The target is imidazole glycerol phosphate synthase subunit HisF.

Target sequence: MTTKRIIACLDVKDGNVVKGVNFLNLQLKGDPVSLASLYEEEGADEIVFLDITATIEARKALYNVIKDTASVLSIPLTVGGGIRTPDDVSMALRSGADKVSINTAAVESSQIVKKSAEEFGSQAVVVAIDVKKVSGNWIVFTKSGTYNTRLDAIKWAKKVEELGAGEILLTSIDRDGTRLGYDLELTRKIVDSVNIPVIASGGAGKMEHFYEVFSLAKADAALAAGIFHDGIIKIKDLKSYLSQKGIEVRM

Starting nanobody, numbered sequentially rather than by an antibody scheme: DVQLVESGGGLVNPGGSLRLSCAASGRPIRNYLTGWFRQAPGKEREFVVAILPGGGTFDAVSLEGRFTISRDNAKNTVYLQINSLRPEDTAVYYCASTRRPGLYSIGKPSGYDYWGQGTLVTVSS

The two are predicted to dock like this:
């Protein structure tokens, strides 16, 4: 029995949380470190910071947030969304992140994946793959879902494994934000094509969606943001539900 | 454990400002989630604002940002700045804290273990 992971994702800009403004009728300002710790207490197995920082000066704030977060968490921290160069990878990991998530830069120059895995180990390298169905085909998109790469998602997943990625963070663009469920067919096809763990992302809206992505699509982990931030699903309740349904989770 | 004493309450005119203090003793307040609640006559305690150990804040959306929390770790004191005071802000204001914040109980009195005795703020009508 493989233990399944529940991952909370936080949007971070200039060292501050920027998504989830009406968190349970409360507005959160400025503290990604404490929010990450609160999610750990709620039972999250991992935290992802998705960095959307616009300036180099604010990059220093991100590295300080990574350092402070790593000092208080006992669960893995992944940093993504702003990883563009090998120096970005090195800085995030040396600041205390356990993993980096690489998306556009991996497609544009796949050597960043190989070199990062050689230097820091495959377990530190997550490749994010954003996928949209175009004319019946699953196509990789980059640049925050705006650029059609014409790459087949299955072929790209196999390539990133070959390059030394330790995990795939698979986001269905078609499902993201819909709350209608994870893309089970896409996720299952990616899972069956590789031997590294696959994190499902995009479309979670209720507890049954997590059960389905684990039991039918065989994902190794499931990532969500808005449904946790809005309090629609509490992670402790989700884990109790999944355990009752026979999914092995860390309680 | 931690003891909390509020001060700074009083009578103020509408449109005015007031700063309340919550002096902590026994433990460093920087390690606690610390919040302000208020209770108008005949009403339930209402969440106002809280500050996390890391410095982030949670604000009640309904209060439209008129309430600002801050912390002075050297003085072991948490402050509530109240601006643009209105008659409906008349209440007893309580400082509360906990070492074990729960994500979904930050806005609830039940999420806090230690309470001050309160300080009265009266806004003239």
């Amino acid at each position: 029995m493989t233990t399944k992971r529940i991952i909370a994702c936080l949007d971070v800009k200039d060292g501050n949380v920027v998504k989830g403004v009406n968190f349970l009728n409360l507005q959160l300002k400025g503290d990604p470190v404490s929010l990450a710790s609160l999610y750990e207490e709620e039972g999250a197995d991992e935290i992802v910071f998705l960095d959307i920082t616009a300036t180099i000066e604010a990059r220093k704030a991100l590295y300080n947030v990574i350092k402070d977060t790593a000092s208080v968490l006992s669960i893995p921290l992944t940093v993504g969304g702003g990883i563009r160069t090998p120096d970005d990878v090195s800085m995030a990991l040396r600041s205390g992140a356990d993993k980096v998530s690489i998306n556009t830069a991996a497609v544009e120059s796949s050597q960043i994946v190989k070199k990062s895995a050689e230097e820091f180990g495959s377990q530190a390298v997550v490749v994010a793959i954003d996928v949209k169905k175009v004319s019946g085909n699953w196509i990789v998109f980059t640049k925050s879902g705006t650029y059609n790469t014409r790459l087949d998602a299955i072929k790209w997943a196999k390539k990133v494994e070959e390059l030394g990625a330790g995990e795939i963070l698979l986001t269905s663009i078609d499902r993201d934000g819909t709350r209608l469920g994870y893309d089970l067919e896409l996720t299952r096809k990616i899972v069956d094509s590789v031997n590294i763990p696959v994190i499902a992302s995009g479309g979670a809206g209720k507890m049954e969606h997590f059960y389905e992505v684990f039991s039918l699509a065989k994902a190794d982990a499931a990532l969500a943001a808005g449904i946790f931030h809005d309090g629609i699903i509490k992670i402790k309740d989700l884990k109790s539900y999944l355990s009752q349904k026979g999914i092995e989770v860390r309680m | 454990d931690v003891q909390l004493v509020e001060s700074g309450g009083g009578l103020v005119n509408p449109g005015g400002s007031l700063r309340l203090s919550c002096a902590a003793s026994g433990r460093p307040i920087r390690n606690y989630l610390t919040g302000w609640f208020r209770q108008a006559p005949g009403k339930e305690r209402e969440f106002v604002v809280a500050i996390l150990p890391g410095g982030g804040t949670f604000d009640a959306v309904s209060l439209e940002g008129r309430f600002t929390i801050s912390r002075d770790n050297a003085k072991n004191t948490v402050y509530l700045q109240i601006n643009s005071l209105r008659p409906e802000d008349t209440a007893v204001y309580y400082c509360a804290s906990t070492r074990r914040p729960g994500l979904y109980s930050i806005g609830k009195p039940s999420g806090y273990d230690y309470w001050g005795q309160g300080t009265l703020v009266t806004v003239s009508s």

All structures and binding effects described here come from computation, and none has been measured in a laboratory.

## Design 1: L103F+G107S

L103F+G107S, both in the nanobody's CDR3, is expected to reduce affinity sharply. In the parent sequence, L103 packs against target F23, L38, Y39 and E42, while G107 only grazes target L26. The variant has no reliable pose. A rigid ring may fit poorly in the leucine's place, but the serine could also be responsible.

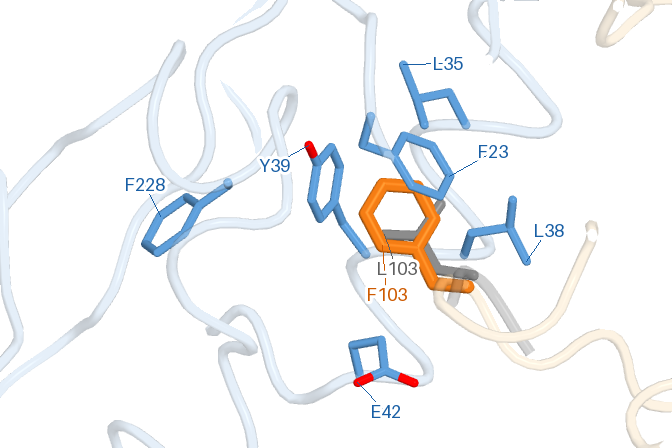
L103F near target F23, L38, Y39 and E42, with the old side chain gray, the new one orange and target residues blue. Dashes in these pictures mark polar contacts in a single prediction; the discussion ignores those that don't recur across predictions.

## Design 2: G54L+Y104G

G54L+Y104G is predicted to bind worse, and its placement is uncertain. The backbone of G54, in CDR2, originally hydrogen-bonds to target S34. Y104, in CDR3, lies against target L24, E42, G231 and K234 and hydrogen-bonds to the backbone of target F228. Glycine leaves no side chain to cover that patch, a plausible cause of the decline.

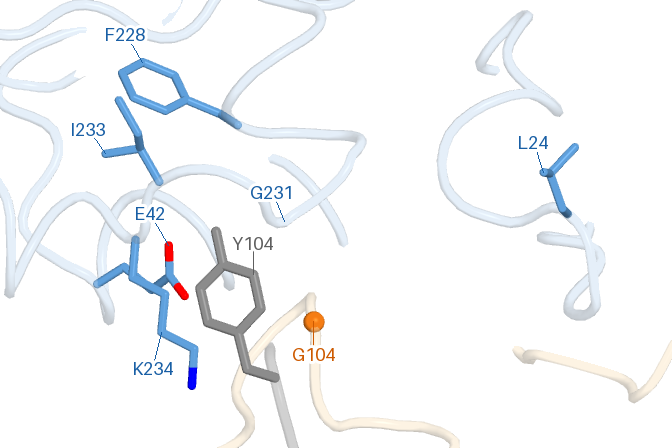
Y104G with target L24, E42, F228 and K234.

## Design 3: Y104K+I106P

Y104K+I106P is expected to be a much weaker binder. No dependable complex emerges, so any explanation is tentative. Lysine replaces a broad ring with a positive charge near target K234. Proline replaces the isoleucine that rests on target L26 and may also distort CDR3.

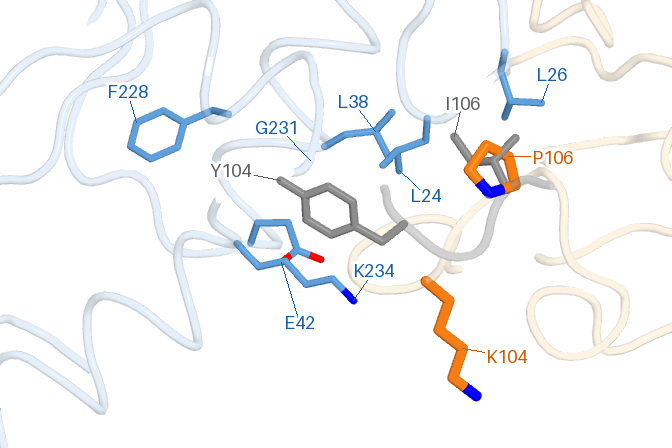
Y104K+I106P overlaid on the earlier pose, with target L24, L26, E42 and K234.

## Design 4: F58Y+P101V

F58Y+P101V is far inferior by the score, with no convincing binding mode. In the parent sequence, F58 of CDR2 sits among target F23, L26, L28 and L38, and P101 of CDR3 also meets target L38. A hydroxyl could be costly in such nonpolar surroundings, and losing proline could loosen the loop.

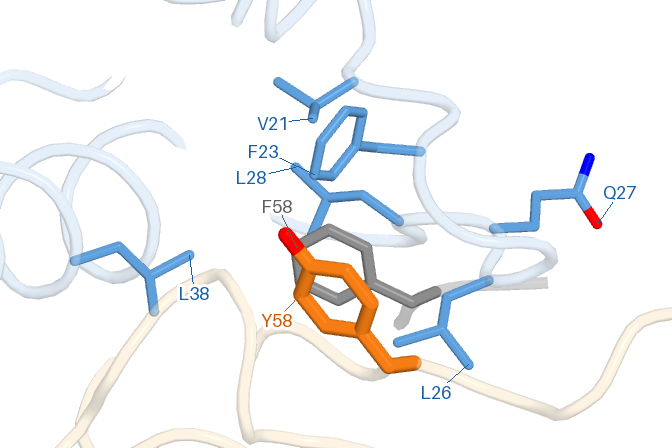
F58Y among target F23, L26, L28 and L38.

## Design 5: L52R+G56I

With L52R+G56I, predicted binding is much worse and the pose is unresolved. Both sites are in CDR2, where L52 leans on target S34 and L38 and the G56 backbone hydrogen-bonds to target D31. Arginine may be too long and polar for the first site, or branched isoleucine may strain a backbone suited to glycine.

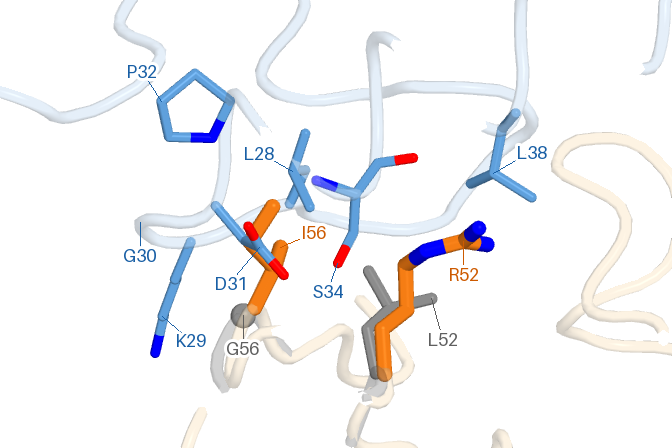
L52R+G56I superimposed on the earlier pose, with target D31, S34 and L38.

## Design 6: G54R+S105T

G54R+S105T is expected to enhance affinity and becomes the parent sequence. Where glycine offered a backbone hydrogen bond to target S34, R54 forms salt bridges with target D31 and D68 and packs against target V33 and D68. A long, positive side chain suits this acidic pair. CDR3 position 105 has no consistent target contact before or after, so arginine is the likelier contributor.

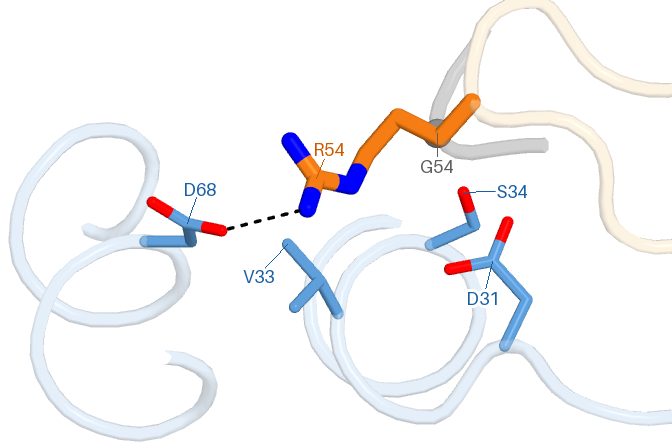
G54R with target D31, V33, S34 and D68.

## Design 7: G56L+Y104L

G56L+Y104L is expected to be a weaker binder. L56 trades the backbone hydrogen bond to target D31 for packing along target K29, G30, D31, S34 and L35, while binder D59 stops packing against target K29. L104 retains target F23, E42 and K234 but loses target G231 and the hydrogen bond to target F228. The added packing apparently fails to offset these losses.

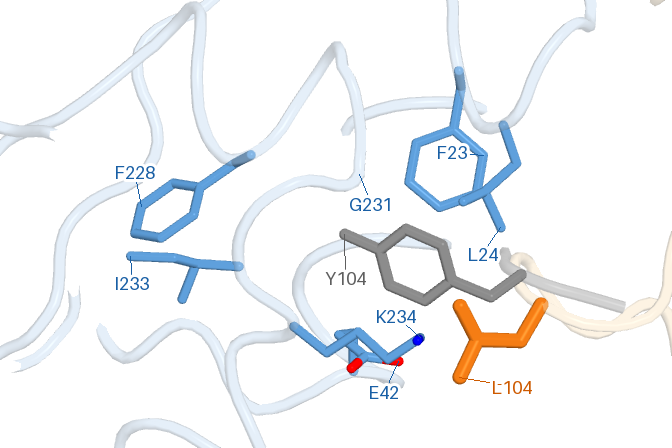
Y104L with target F23, E42, F228, G231 and K234.

## Design 8: L103H+Y104F

L103H+Y104F is predicted to bind far worse and cannot be placed reliably. Histidine brings a polar ring to the largely hydrophobic site at target F23, L38 and Y39. Phenylalanine lacks the hydroxyl that presumably bonds to the backbone of target F228. Either substitution could account for the result.

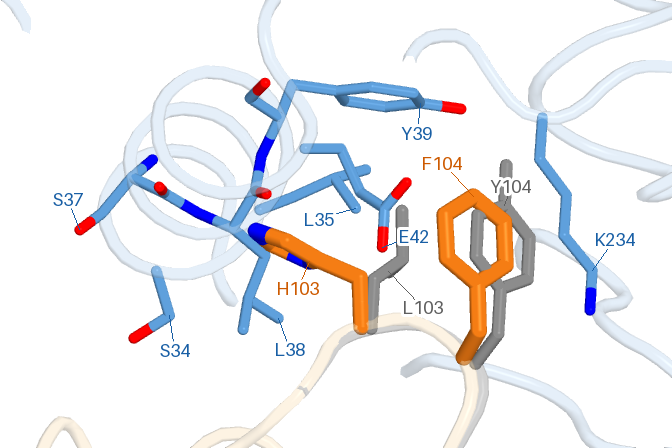
L103H+Y104F mapped onto the earlier pose, with target L38, Y39, E42 and K234.

## Design 9: R54G+P101S

A large drop in affinity is predicted for R54G+P101S, which yields no trustworthy pose. Glycine removes the side chain that pairs with target D31 and D68. P101 has only a glancing contact with target L38 in this parent sequence, so any cost of serine may come through loop shape.

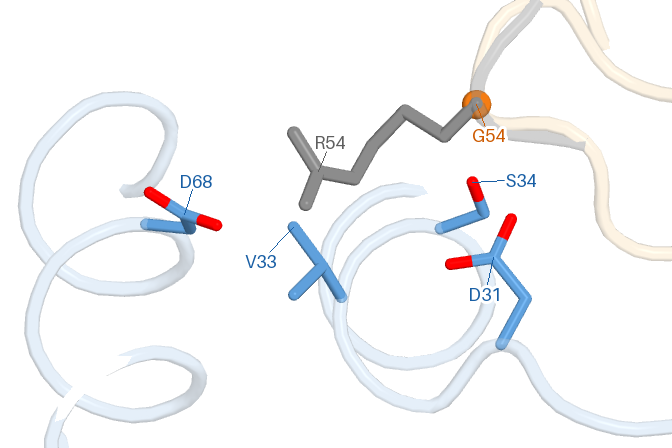
R54G overlaid on the earlier pose, with target D31, V33 and D68.

## Design 10: D59T+S110E

D59T+S110E is superior by the score, and both substitutions are carried forward. In CDR2, T59 keeps the backbone hydrogen bond to target Q27 but gives up aspartate's packing and salt bridge with target K29. CDR3 position 110 makes no lasting target contact as either residue. The contacts do not explain the gain, though they suggest that this salt bridge is dispensable.

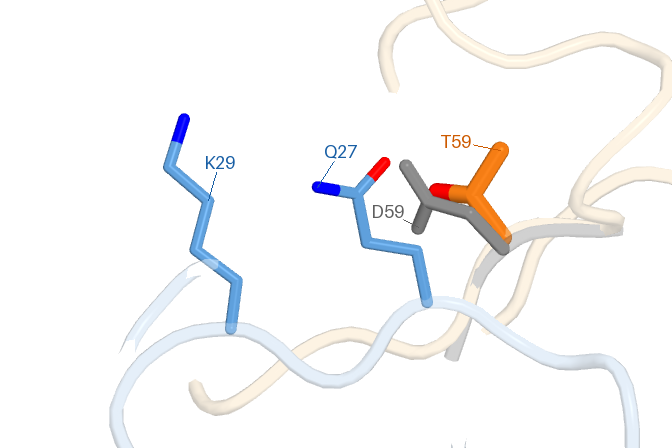
D59T beside target Q27 and K29.

## Design 11: T59N+I106V

T59N+I106V is expected to reduce affinity. N59 preserves the main-chain pairing with target Q27 and adds another hydrogen bond to that residue's backbone. However, the shorter V106 hardly reaches target L26, and binder F58 also loses that leucine while gaining target L38. Poorer coverage of target L26 may outweigh the extra bond.

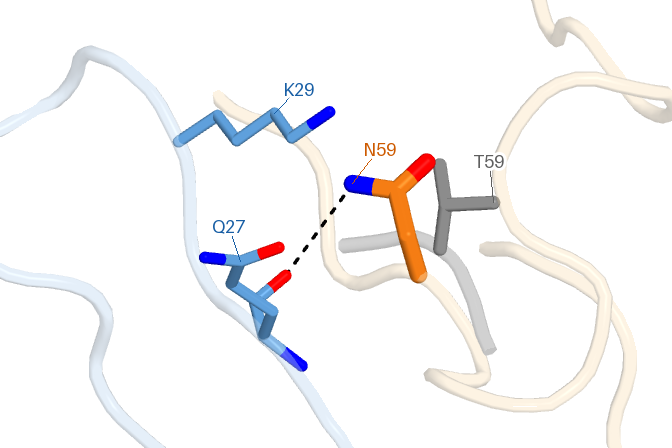
T59N beside target Q27 and K29.

## Design 12: R54G

R54G alone is predicted to bind worse. In this parent sequence, arginine packs against target V33 and D68 and forms a salt bridge with the latter, whereas glycine merely brushes target D31 and S34. This reversion isolates position 54 and supports a real contribution from arginine within the model.

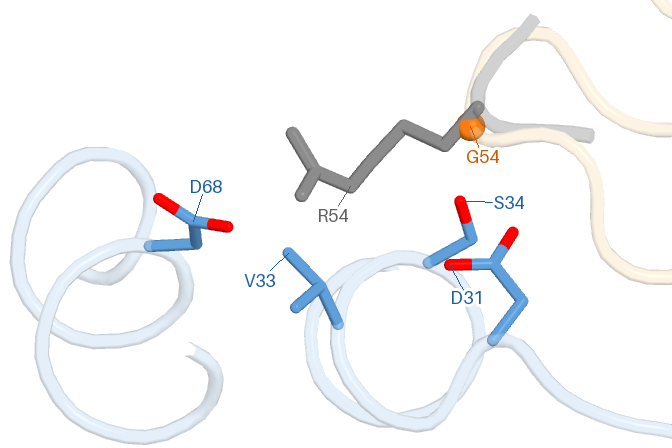
R54G with target D31, V33, S34 and D68.

## Design 13: G56D

G56D is expected to be a stronger binder and becomes the parent sequence. A hydrogen bond from D56 to target S34 replaces glycine's backbone bond to target D31. A short carboxylate is a good acceptor for a serine hydroxyl, and that seems to be worth placing a negative charge near target D31.

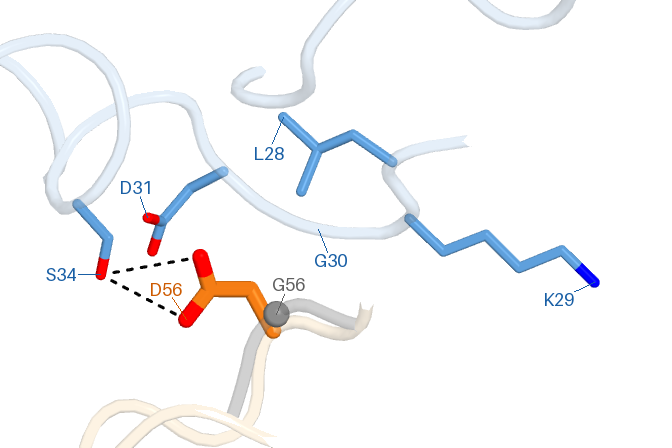
G56D with target K29, D31 and S34.

## Design 14: L52I+T57L

L52I+T57L is expected to reduce affinity greatly. I52 packs more closely against target S34, and L57, also in CDR2, adds packing on target K29 while keeping its backbone bond there. Meanwhile, binder D56 comes close to the like-charged target D31, and framework residue E64 loses target Q27. A shift in CDR2 may cost more than the new packing provides.

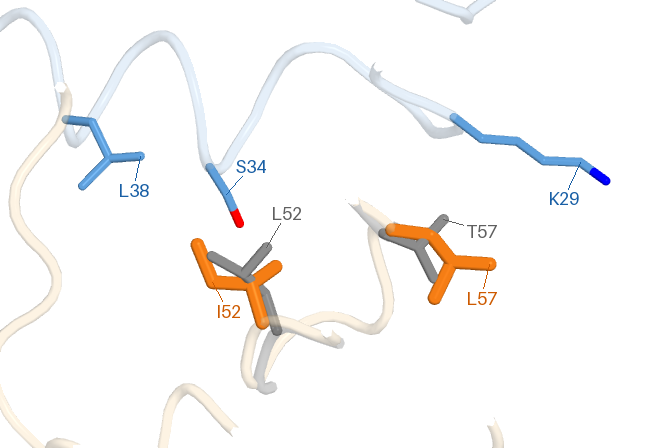
L52I+T57L with target K29, S34 and L38.

## Design 15: R54F+T59D

R54F+T59D is predicted to bind much worse. F54 packs against target V33 and V72 but cannot form arginine's salt bridges with target D31 and D68. D59 restores the salt bridge to target K29. Elsewhere, binder D56 crowds target D31, and binder E64, Y104 and I106 lose target Q27, L24 and L26, respectively. Removing the positive charge may leave the neighboring acids repelling each other, though both substitutions could matter.

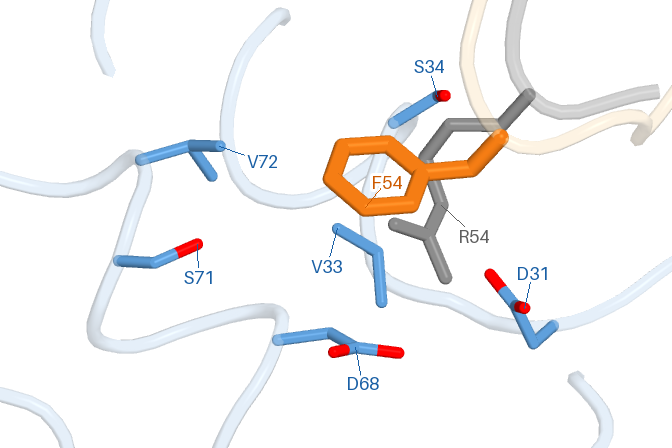
R54F with target D31, V33, D68 and V72.

## Design 16: D56Y+Y104S

D56Y+Y104S is far inferior by the score and has no well-defined pose. Tyrosine puts a bulky ring where aspartate bonds to target S34. Serine is probably too small to span target L24, E42, G231 and K234 as Y104 does.

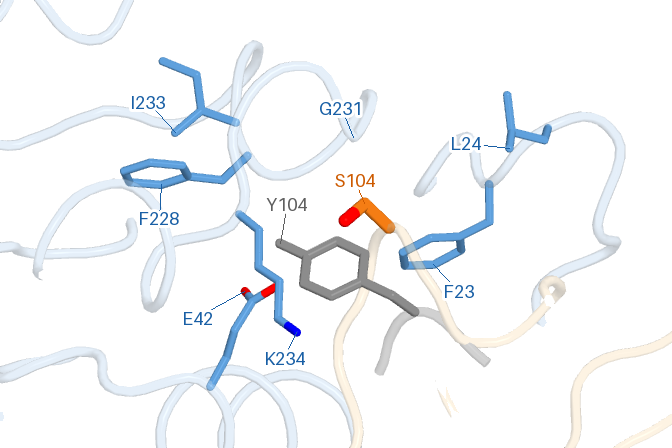
Y104S with target L24, E42, G231 and K234.

## Design 17: L103R

L103R is expected to be a far weaker binder. Arginine still packs against target L38 and Y39, reaches target L24 and L35, forms a salt bridge with target E42, and hydrogen-bonds to target Y39 and the backbone of target F228. These additions do not explain the decline. Burying a charge among hydrophobic residues may be too costly, and binder D56 again moves close to target D31.

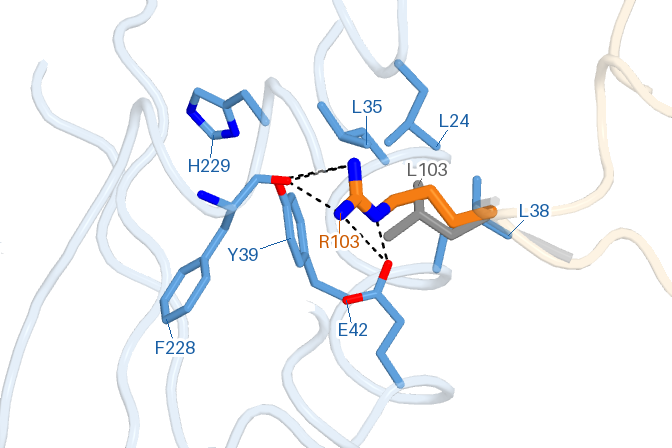
L103R with target L35, L38, Y39, E42 and F228.

## What the predictions favor

The best sequence overall is design 13, carrying G54R+G56D+D59T+S105T+S110E. It has a confidently modelled interface and is predicted to bind far better than the starting nanobody.

Final sequence: DVQLVESGGGLVNPGGSLRLSCAASGRPIRNYLTGWFRQAPGKEREFVVAILPRGDTFTAVSLEGRFTISRDNAKNTVYLQINSLRPEDTAVYYCASTRRPGLYTIGKPEGYDYWGQGTLVTVSS

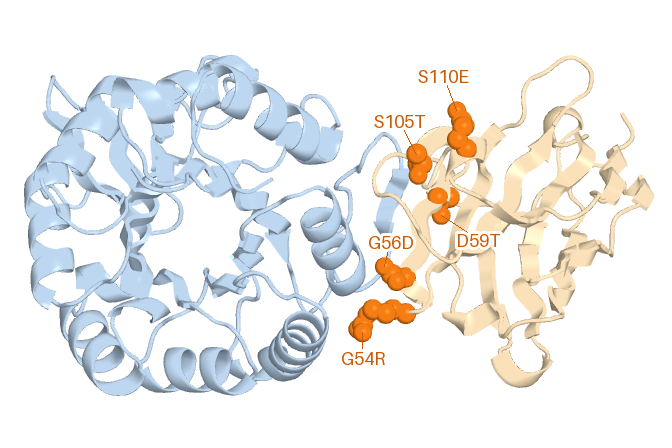
The final complex, with the target pale blue, the binder pale orange and side chains that differ from the start as orange spheres.

In CDR2, the predictions favor arginine at 54 for target D31 and D68, and aspartate at 56 for target S34. Single substitutions support both choices. Binder T57, T59 and V61 pair through their backbones with target K29, Q27 and N25, so that stretch probably needs to keep its shape. T59, T105 and E110 are never isolated as gains.

The nonpolar contacts appear best left intact: binder F47, F58, V61 and I106 on target L26, and binder P101 and L103 on target L38. Position 103 favors a hydrophobic side chain of leucine's size, and position 104 a broad tyrosine ring across target L24, E42, G231 and K234. Every design replacing Y104 fares worse, although each carries a second substitution.

The predictions argue against arginine at 103, removing the positive charge at 54, and pushing binder D56 toward target D31. Extra contacts alone are a poor guide, since several designs gain them and still lose predicted affinity.